# Mutating a minibinder against a YqcI/YcgG family protein

The target was a YqcI/YcgG family protein from Flavobacteriaceae.

Target sequence: MKIKVDTSDASIDITRTSVKDKIENFLITDDHPCVMAQSLFKQERIAFDIYGAMQKNHTASLLLKNIEHYLSEYNFDNNRYQSYLAVFPKDTFKSEQEFEDALWILLQNLHIQDDMPWDKSVSSDSNDENFSFSIKGKAFYIVGMHPESSRNARKSPYPMIAFNLHWQFEQLREHELYGNVRDTIRERDKERNGSINPVLRDFGTASEALQYSGKRNNEKWKCPFHKV

Starting binder sequence: QTIEERMRRAKRRMKELIKMYIRMIKMLIKLIAEIIEESGGNPSEEEKEEIRELEKLIDEVTDQLIAAEPLYYFTYADYD

The predicted pose of the binder on its target:
Amino acid sequence: MKIKVDTSDASIDITRTSVKDKIENFLITDDHPCVMAQSLFKQERIAFDIYGAMQKNHTASLLLKNIEHYLSEYNFDNNRYQSYLAVFPKDTFKSEQEFEDALWILLQNLHIQDDMPWDKSVSSDSNDENFSFSIKGKAFYIVGMHPESSRNARKSPYPMIAFNLHWQFEQLREHELYGNVRDTIRERDKERNGSINPVLRDFGTASEALQYSGKRNNEKWKCPFHKV
Amino acid sequence: QTIEERMRRAKRRMKELIKMYIRMIKMLIKLIAEIIEESGGNPSEEEKEEIRELEKLIDEVTDQLIAAEPLYYFTYADYD
Repeated sequence: MKIKVDTSDASIDITRTSVKDKIENFLITDDHPCVMAQSLFKQERIAFDIYGAMQKNHTASLLLKNIEHYLSEYNFDNNRYQSYLAVFPKDTFKSEQEFEDALWILLQNLHIQDDMPWDKSVSSDSNDENFSFSIKGKAFYIVGMHPESSRNARKSPYPMIAFNLHWQFEQLREHELYGNVRDTIRERDKERNGSINPVLRDFGTASEALQYSGKRNNEKWKCPFHKV
Repeated sequence: QTIEERMRRAKRRMKELIKMYIRMIKMLIKLIAEIIEESGGNPSEEEKEEIRELEKLIDEVTDQLIAAEPLYYFTYADYD
């Protein structure tokens, strides 16, 4: 796991080890149900940084710079799954609604400060099925986590947000790969249709914006994001 | 369709995809084990190359699983 220190807050160095220990407890010690998340942590494929309050413009400014750096080191050629995790150990939210509000304020502040056009491969309309949030011209799938989440997988020790390049999910495919495996094993499979078209958007979801905070939103939910 | 109905359908499709990847990996591992057993634990250079190709394919399927499984648990698994 890469270690980055916010040079504007010297106290972060003291708490960084405790933050990493809590993340390890969440994923490894407490046996998180997602085995692959445990594996990614053990392989040091989850980078993280510690931030101040989610709702502050300065937080968005730092996060934007760090995500730009993360993107500059991302190897699109080797197709290896990685994740970037922003941790907010000093924020406290009393409800899923409070966390959701803070998350969208942060995303709005990132967008306002972003100098790159929206990723052309996705919609910028948060009500659109093809919507993905764009940071520095790249689409991301946002996973918000916090101690009061109603979803076990997202009930983390701190408020934190995983930024997952949407491109990694665009590489999900099964038809060609299934065919290659089948041919290698030499099973006689009368061209059985094992193809599933598993792009994230093809999994029958509404806008992924509904899912970012982890709160269970219905059709009446109005995304607070507005593109400028 | 309601959002919950859409998410339940996506959950089932994602679960089946993950099951498929797991089956593929298990079948490839079994094939490697068969090659090693048939060689008496001493595979020829040709058999070693075959094992390397199977391991490469296992790596490719594993990369797909590593992307799909977190998506399932963090987004879809809690819909019933």

All structures and binding effects described here were computed, not measured.

## Thr7, His66 and Trp73

Basically, giving the binder threonine in place of Met7, histidine in place of Ile66 and tryptophan in place of Tyr73 pushed predicted binding downward. In the starting design, which remained the parent, Met7 lay against the target's Gln211, Ile66 against its Met36, Leu40 and Tyr81, and Tyr73 against its Pro33 and Cys34. Polar histidine may have suited that greasy patch poorly, but the variant could not be placed reliably.

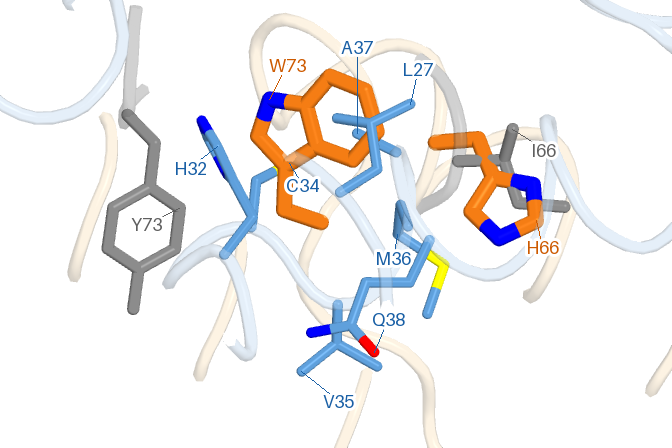
Trp73 and His66 overlaid on the parent's pose near the target's Cys34 and Met36, with old side chains gray, new ones orange and target residues blue. Here and below, any dashes link polar atoms that lie close in one sampled model; the text counts only contacts that most of the models share.

## Gln17, Ser61 and Leu79

The variant with glutamine in place of Leu17, serine in place of Val61 and leucine in place of Tyr79 looked, in prediction, like a far worse binder than the parent. Its pose was uncertain. Leu17 had rested on the target's Glu174, Pro198 and Phe203, and Tyr79 had hydrogen-bonded to its Arg151 and Gln211, which a leucine side chain cannot do.

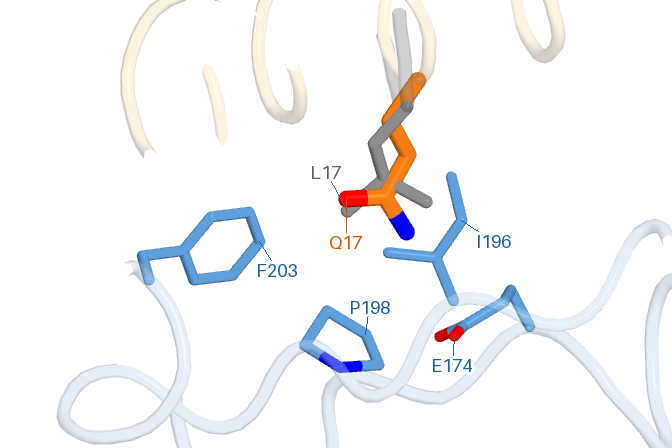
Gln17 overlaid on the parent's pose near the target's Pro198 and Phe203.

## Glu63, Gln69 and Lys71

Were the binder to take on glutamate in place of Asp63, glutamine in place of Glu69 and lysine in place of Leu71, the predicted result would be a loss of binding. No dependable pose emerged. Leu71 had nestled against the target's Tyr141, Phe169 and Leu200, where burying a charge would probably be costly.

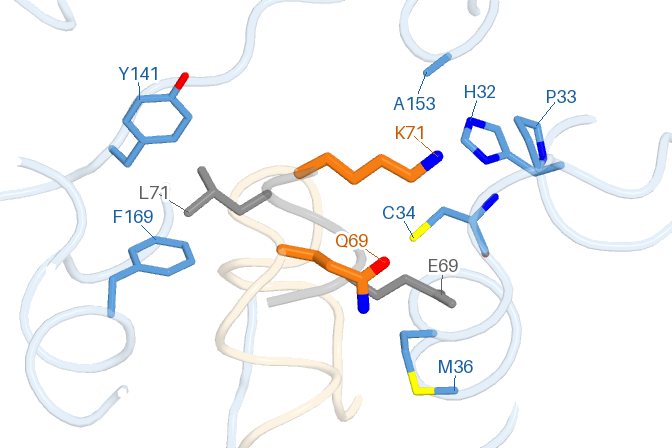
Lys71 and Gln69 overlaid on the parent's pose near the target's Met36, Tyr141 and Phe169.

## Tyr1, Gly10 and Glu78

Tyrosine in place of Gln1, glycine in place of Ala10 and glutamate in place of Asp78 pushed computed binding upward. Asp78 had simply leaned on the target's Arg151. The longer glutamate also hydrogen-bonded to the target's backbone at Asn152 and Ala153, while its own backbone bonded to the target's Arg216. Tyr1 and Gly10 made little contact, so Glu78 seemed the likeliest contributor. All three were carried forward.

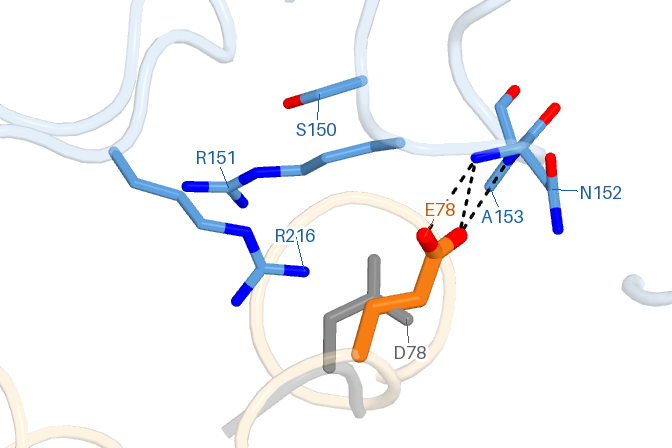
Glutamate in place of Asp78, with the target's Arg151, Asn152 and Ala153.

## Leu64 and Met70

With leucine in place of Gln64 and methionine in place of Pro70, the modelled variant looked like a far better binder and became the parent. Leu64 met the same target residues as glutamine (Gln171, Leu172 and Leu177), but offered the leucines a nonpolar partner. Position 70 shifted from the target's Cys34 and Met36 to its Ala37, Leu40 and Tyr81, and removing proline may have steadied the helix. Together these apparently outweighed the loss of hydrogen bonds from the binder's Glu69 to the target's backbone.

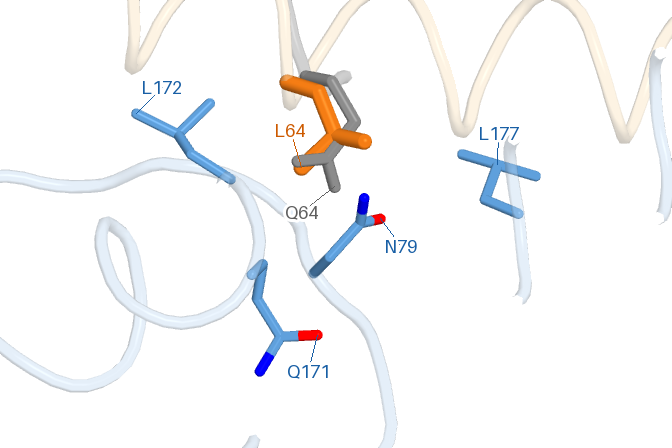
Leucine in place of Gln64, with the target's Gln171, Leu172 and Leu177.

## His31, Ile54 and Glu63

When the binder took on histidine in place of Leu31, isoleucine in place of Leu54 and glutamate in place of Asp63, the result was an improvement in predicted binding. Leu31 had touched the target's Ile185, whereas histidine lay against its Arg186 and hydrogen-bonded to its Thr184 backbone. Ile54 sat more snugly on that threonine. Glu63 retained aspartate's contacts, including a salt bridge to the target's Arg45. This variant became the parent.

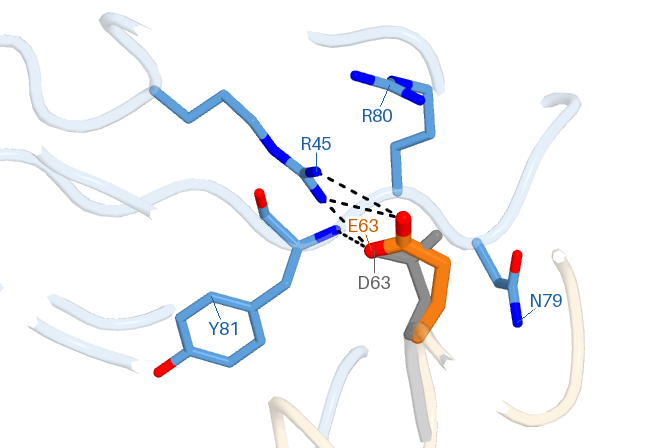
Glutamate in place of Asp63, with the target's Arg45 and Tyr81.

## Gln4, Lys14 and Asp75

Basically, glutamine in place of Glu4, lysine in place of Met14 and aspartate in place of Thr75 drove expected binding downward. Asp75 kept threonine's contacts and added a salt bridge to the target's Arg154. However, Gln4 gave up a bridge to the target's Arg216, and Lys14 left its Phe203, so the losses may have outweighed the new charge pair.

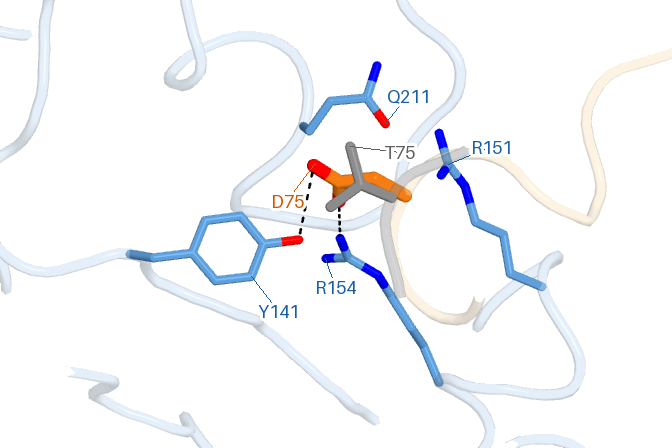
Aspartate in place of Thr75, with the target's Tyr141 and Arg154.

## Ala17, Leu30 and Thr79

The variant carrying alanine in place of Leu17, leucine in place of Lys30 and threonine in place of Tyr79 was predicted to be a worse binder than the parent. Alanine seemed too short to cover the target's Leu172 and Phe203. Leu30 forfeited a salt bridge to the target's Asp189, and Thr79 lost the hydrogen bonds to its Arg151 and Gln211. Any of these could have mattered.

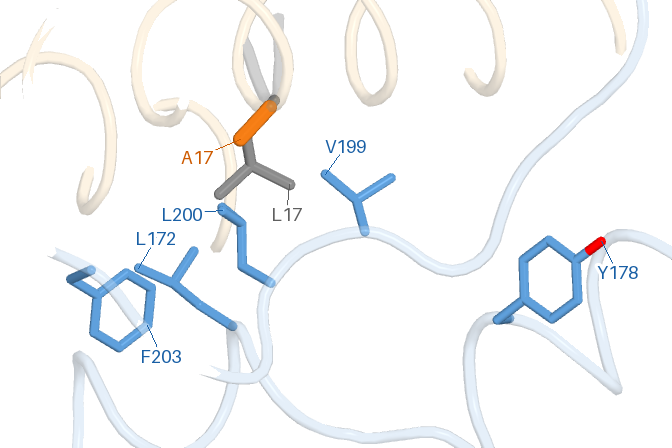
Alanine in place of Leu17, with the target's Leu172 and Phe203.

## Glu7 and Arg60

Were the binder to adopt glutamate in place of Met7 and arginine in place of Glu60, a large loss of binding would be expected. Glu7 traded packing for a hydrogen bond at the target's Gln211, and Arg60 traded a backbone bond to the target's Asn79 for a salt bridge to its Glu174. Elsewhere, the binder's Glu4 lost its salt bridge and Glu78 part of its hold, though the contacts did not fully explain so large a drop.

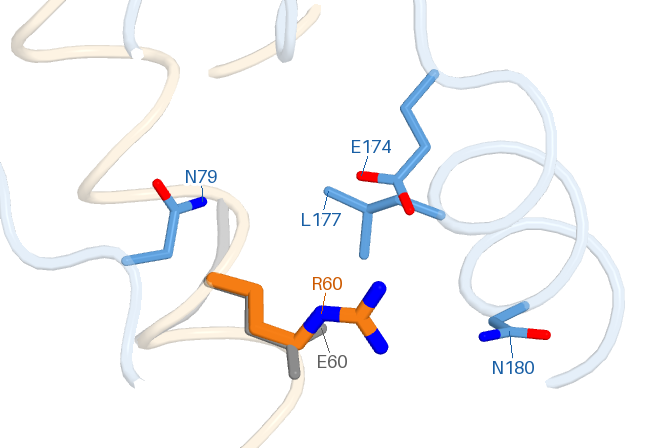
Arginine in place of Glu60, with the target's Asn79 and Glu174.

## Asp63, Gln64 and Asp78

Restoring aspartate in place of Glu63, glutamine in place of Leu64 and aspartate in place of Glu78 pushed modelled binding downward. Asp63 kept the same partners. Gln64 slipped off the target's Gln171 and Leu172, and Asp78 no longer reached the target's backbone at Asn152 and Ala153, making these two the likelier causes.

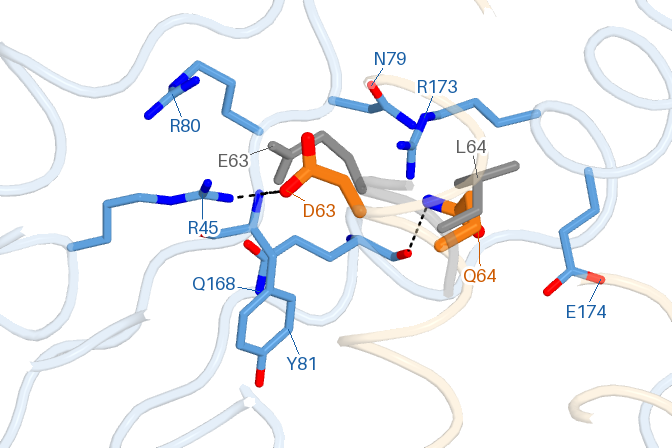
Asp63 and Gln64, with the target's Arg45, Tyr81 and Gln168.

## Ile67 and Asp78

With isoleucine in place of Ala67 and aspartate in place of Glu78, the computed variant looked like a worse binder than the parent. Isoleucine kept alanine's contacts with the target's Tyr81 and Phe169 and added its Leu172. Asp78 again lost the hydrogen bonds to the target's backbone, suggesting that reach mattered, although a cost from the bulkier isoleucine could not be excluded.

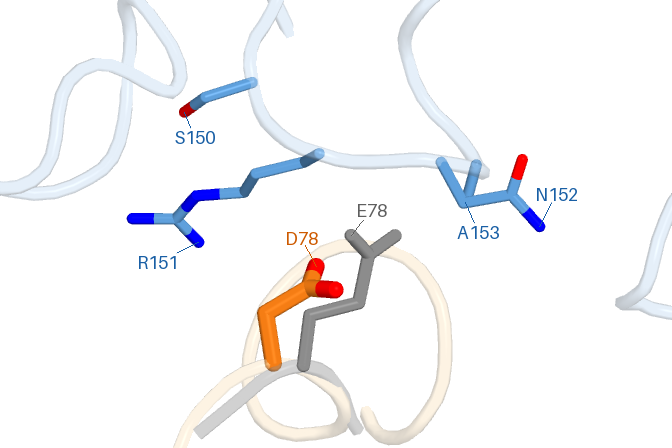
Aspartate in place of Glu78, with the target's Asn152 and Ala153.

## Lys13 and Tyr30

Were the binder to take on lysine in place of Arg13 and tyrosine in place of Lys30, predicted binding would be about unchanged. Either residue at position 13 only grazed the target. Tyr30 lost the salt bridge to the target's Asp189, but replaced a like-charge encounter with its Arg192 by packing, perhaps an even trade. The parent was kept.

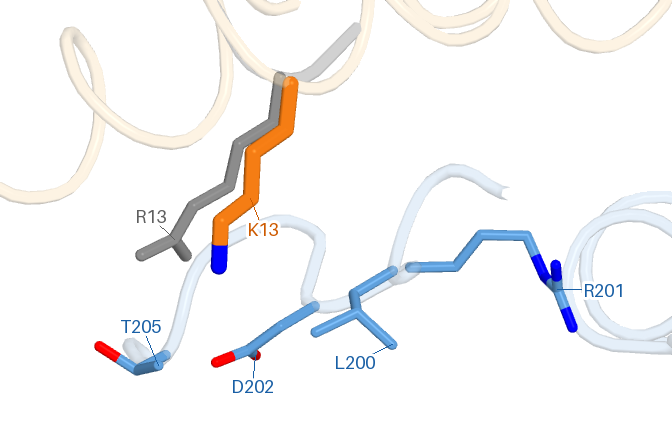
Lysine in place of Arg13, with the target's Leu200 and Asp202.

## Asp4, Trp65 and Arg73

Aspartate in place of Glu4, tryptophan in place of Leu65 and arginine in place of Tyr73 moved predicted binding basically nowhere. Asp4 lost the bridge to the target's Arg216, while Trp65 stayed on its Met36. Arg73 left the target's Pro33, kept its Cys34, reached its Ala153 and hydrogen-bonded to its His32 backbone. Gains and losses may have cancelled, and none of these mutations was retained.

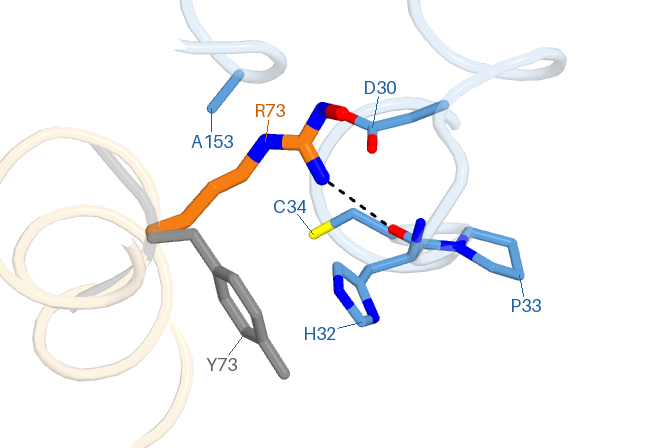
Arginine in place of Tyr73, with the target's His32, Cys34 and Ala153.

## Phe6, Phe7 and Ile71

The variant with phenylalanine in place of both Arg6 and Met7, and isoleucine in place of Leu71, looked like a worse binder than the parent when modelled. Phe6 added contact with the target's Phe203 and Gly204, and Phe7 stayed on its Gln211, but Ile71 lost its Tyr141. The binder's Glu4 and Tyr79 also lost polar contacts, possibly because the new rings crowded that region.

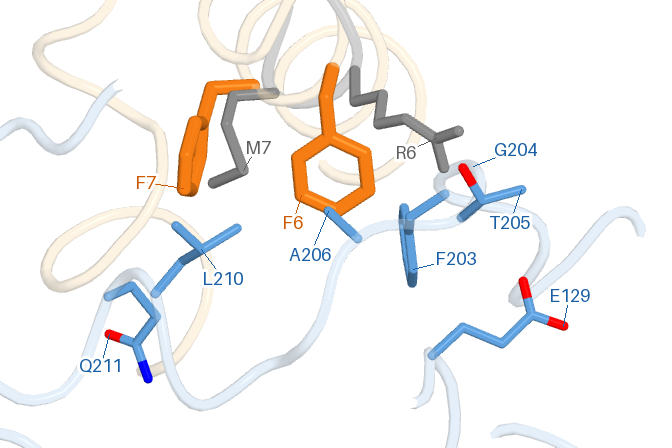
Phe6 and Phe7, with the target's Phe203, Ala206 and Gln211.

## Asp63 and Gln64

Were the binder to revert to aspartate in place of Glu63 and glutamine in place of Leu64, the computed result would be a loss of binding, even with Glu78 intact. Asp63 again preserved its contacts. Gln64 gained a hydrogen bond to the target's Gln168 backbone but left its Gln171 and Leu172, suggesting that nonpolar packing was worth more here.

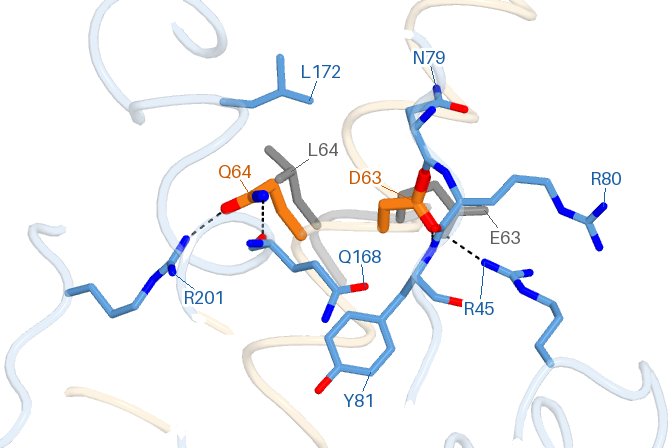
Asp63 and Gln64, with the target's Arg45, Gln168 and Leu172.

## The final design and what the target wants

The best design carried Tyr1, Gly10, His31, Ile54, Glu63, Leu64, Met70 and Glu78. Its interface was modelled with confidence, and it was predicted to bind far better than the start.

Final binder sequence: YTIEERMRRGKRRMKELIKMYIRMIKMLIKHIAEIIEESGGNPSEEEKEEIREIEKLIDEVTELLIAAEMLYYFTYAEYD

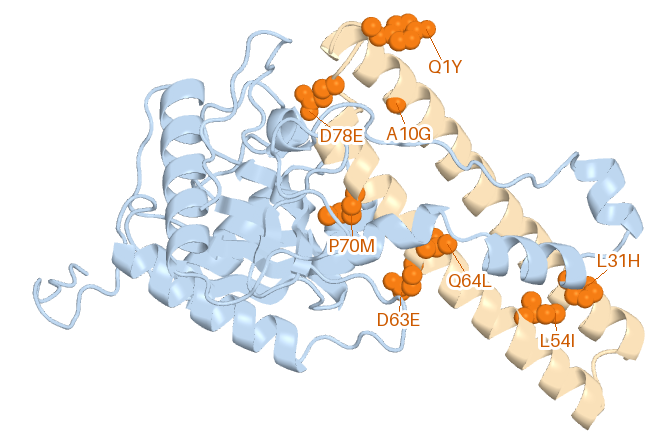
The final complex, with the target pale blue, the binder pale orange and side chains that differ from the start as orange spheres.

Because mutations always came in groups, preferences at single positions remain inferences. The predictions favored nonpolar side chains along the binder's second helix: Leu64 against the target's Leu172 and Leu177, Ile66 and Met70 against its Leu40 and Tyr81, and Leu71 against its Tyr141 and Phe169. The binder's Phe74 was well embedded but never varied. On the first helix, they favored keeping Met14 and Leu17 over the target's Phe203, and Met7 on its Gln211.

Around this core, the predictions favored polar groups able to reach their partners: Glu78 for the target's backbone at Asn152 and Ala153, Tyr79 for its Arg151 and Gln211, and His31 for its Thr184 backbone. Either acid at binder position 63 paired with the target's Arg45, and binder positions 13, 65 and 73 appeared tolerant.

The predictions disfavored variants that put polar or charged residues into the nonpolar core, or shortened binder residues 17, 78 or 79. An added salt bridge or hydrogen bond did not by itself signal a better design.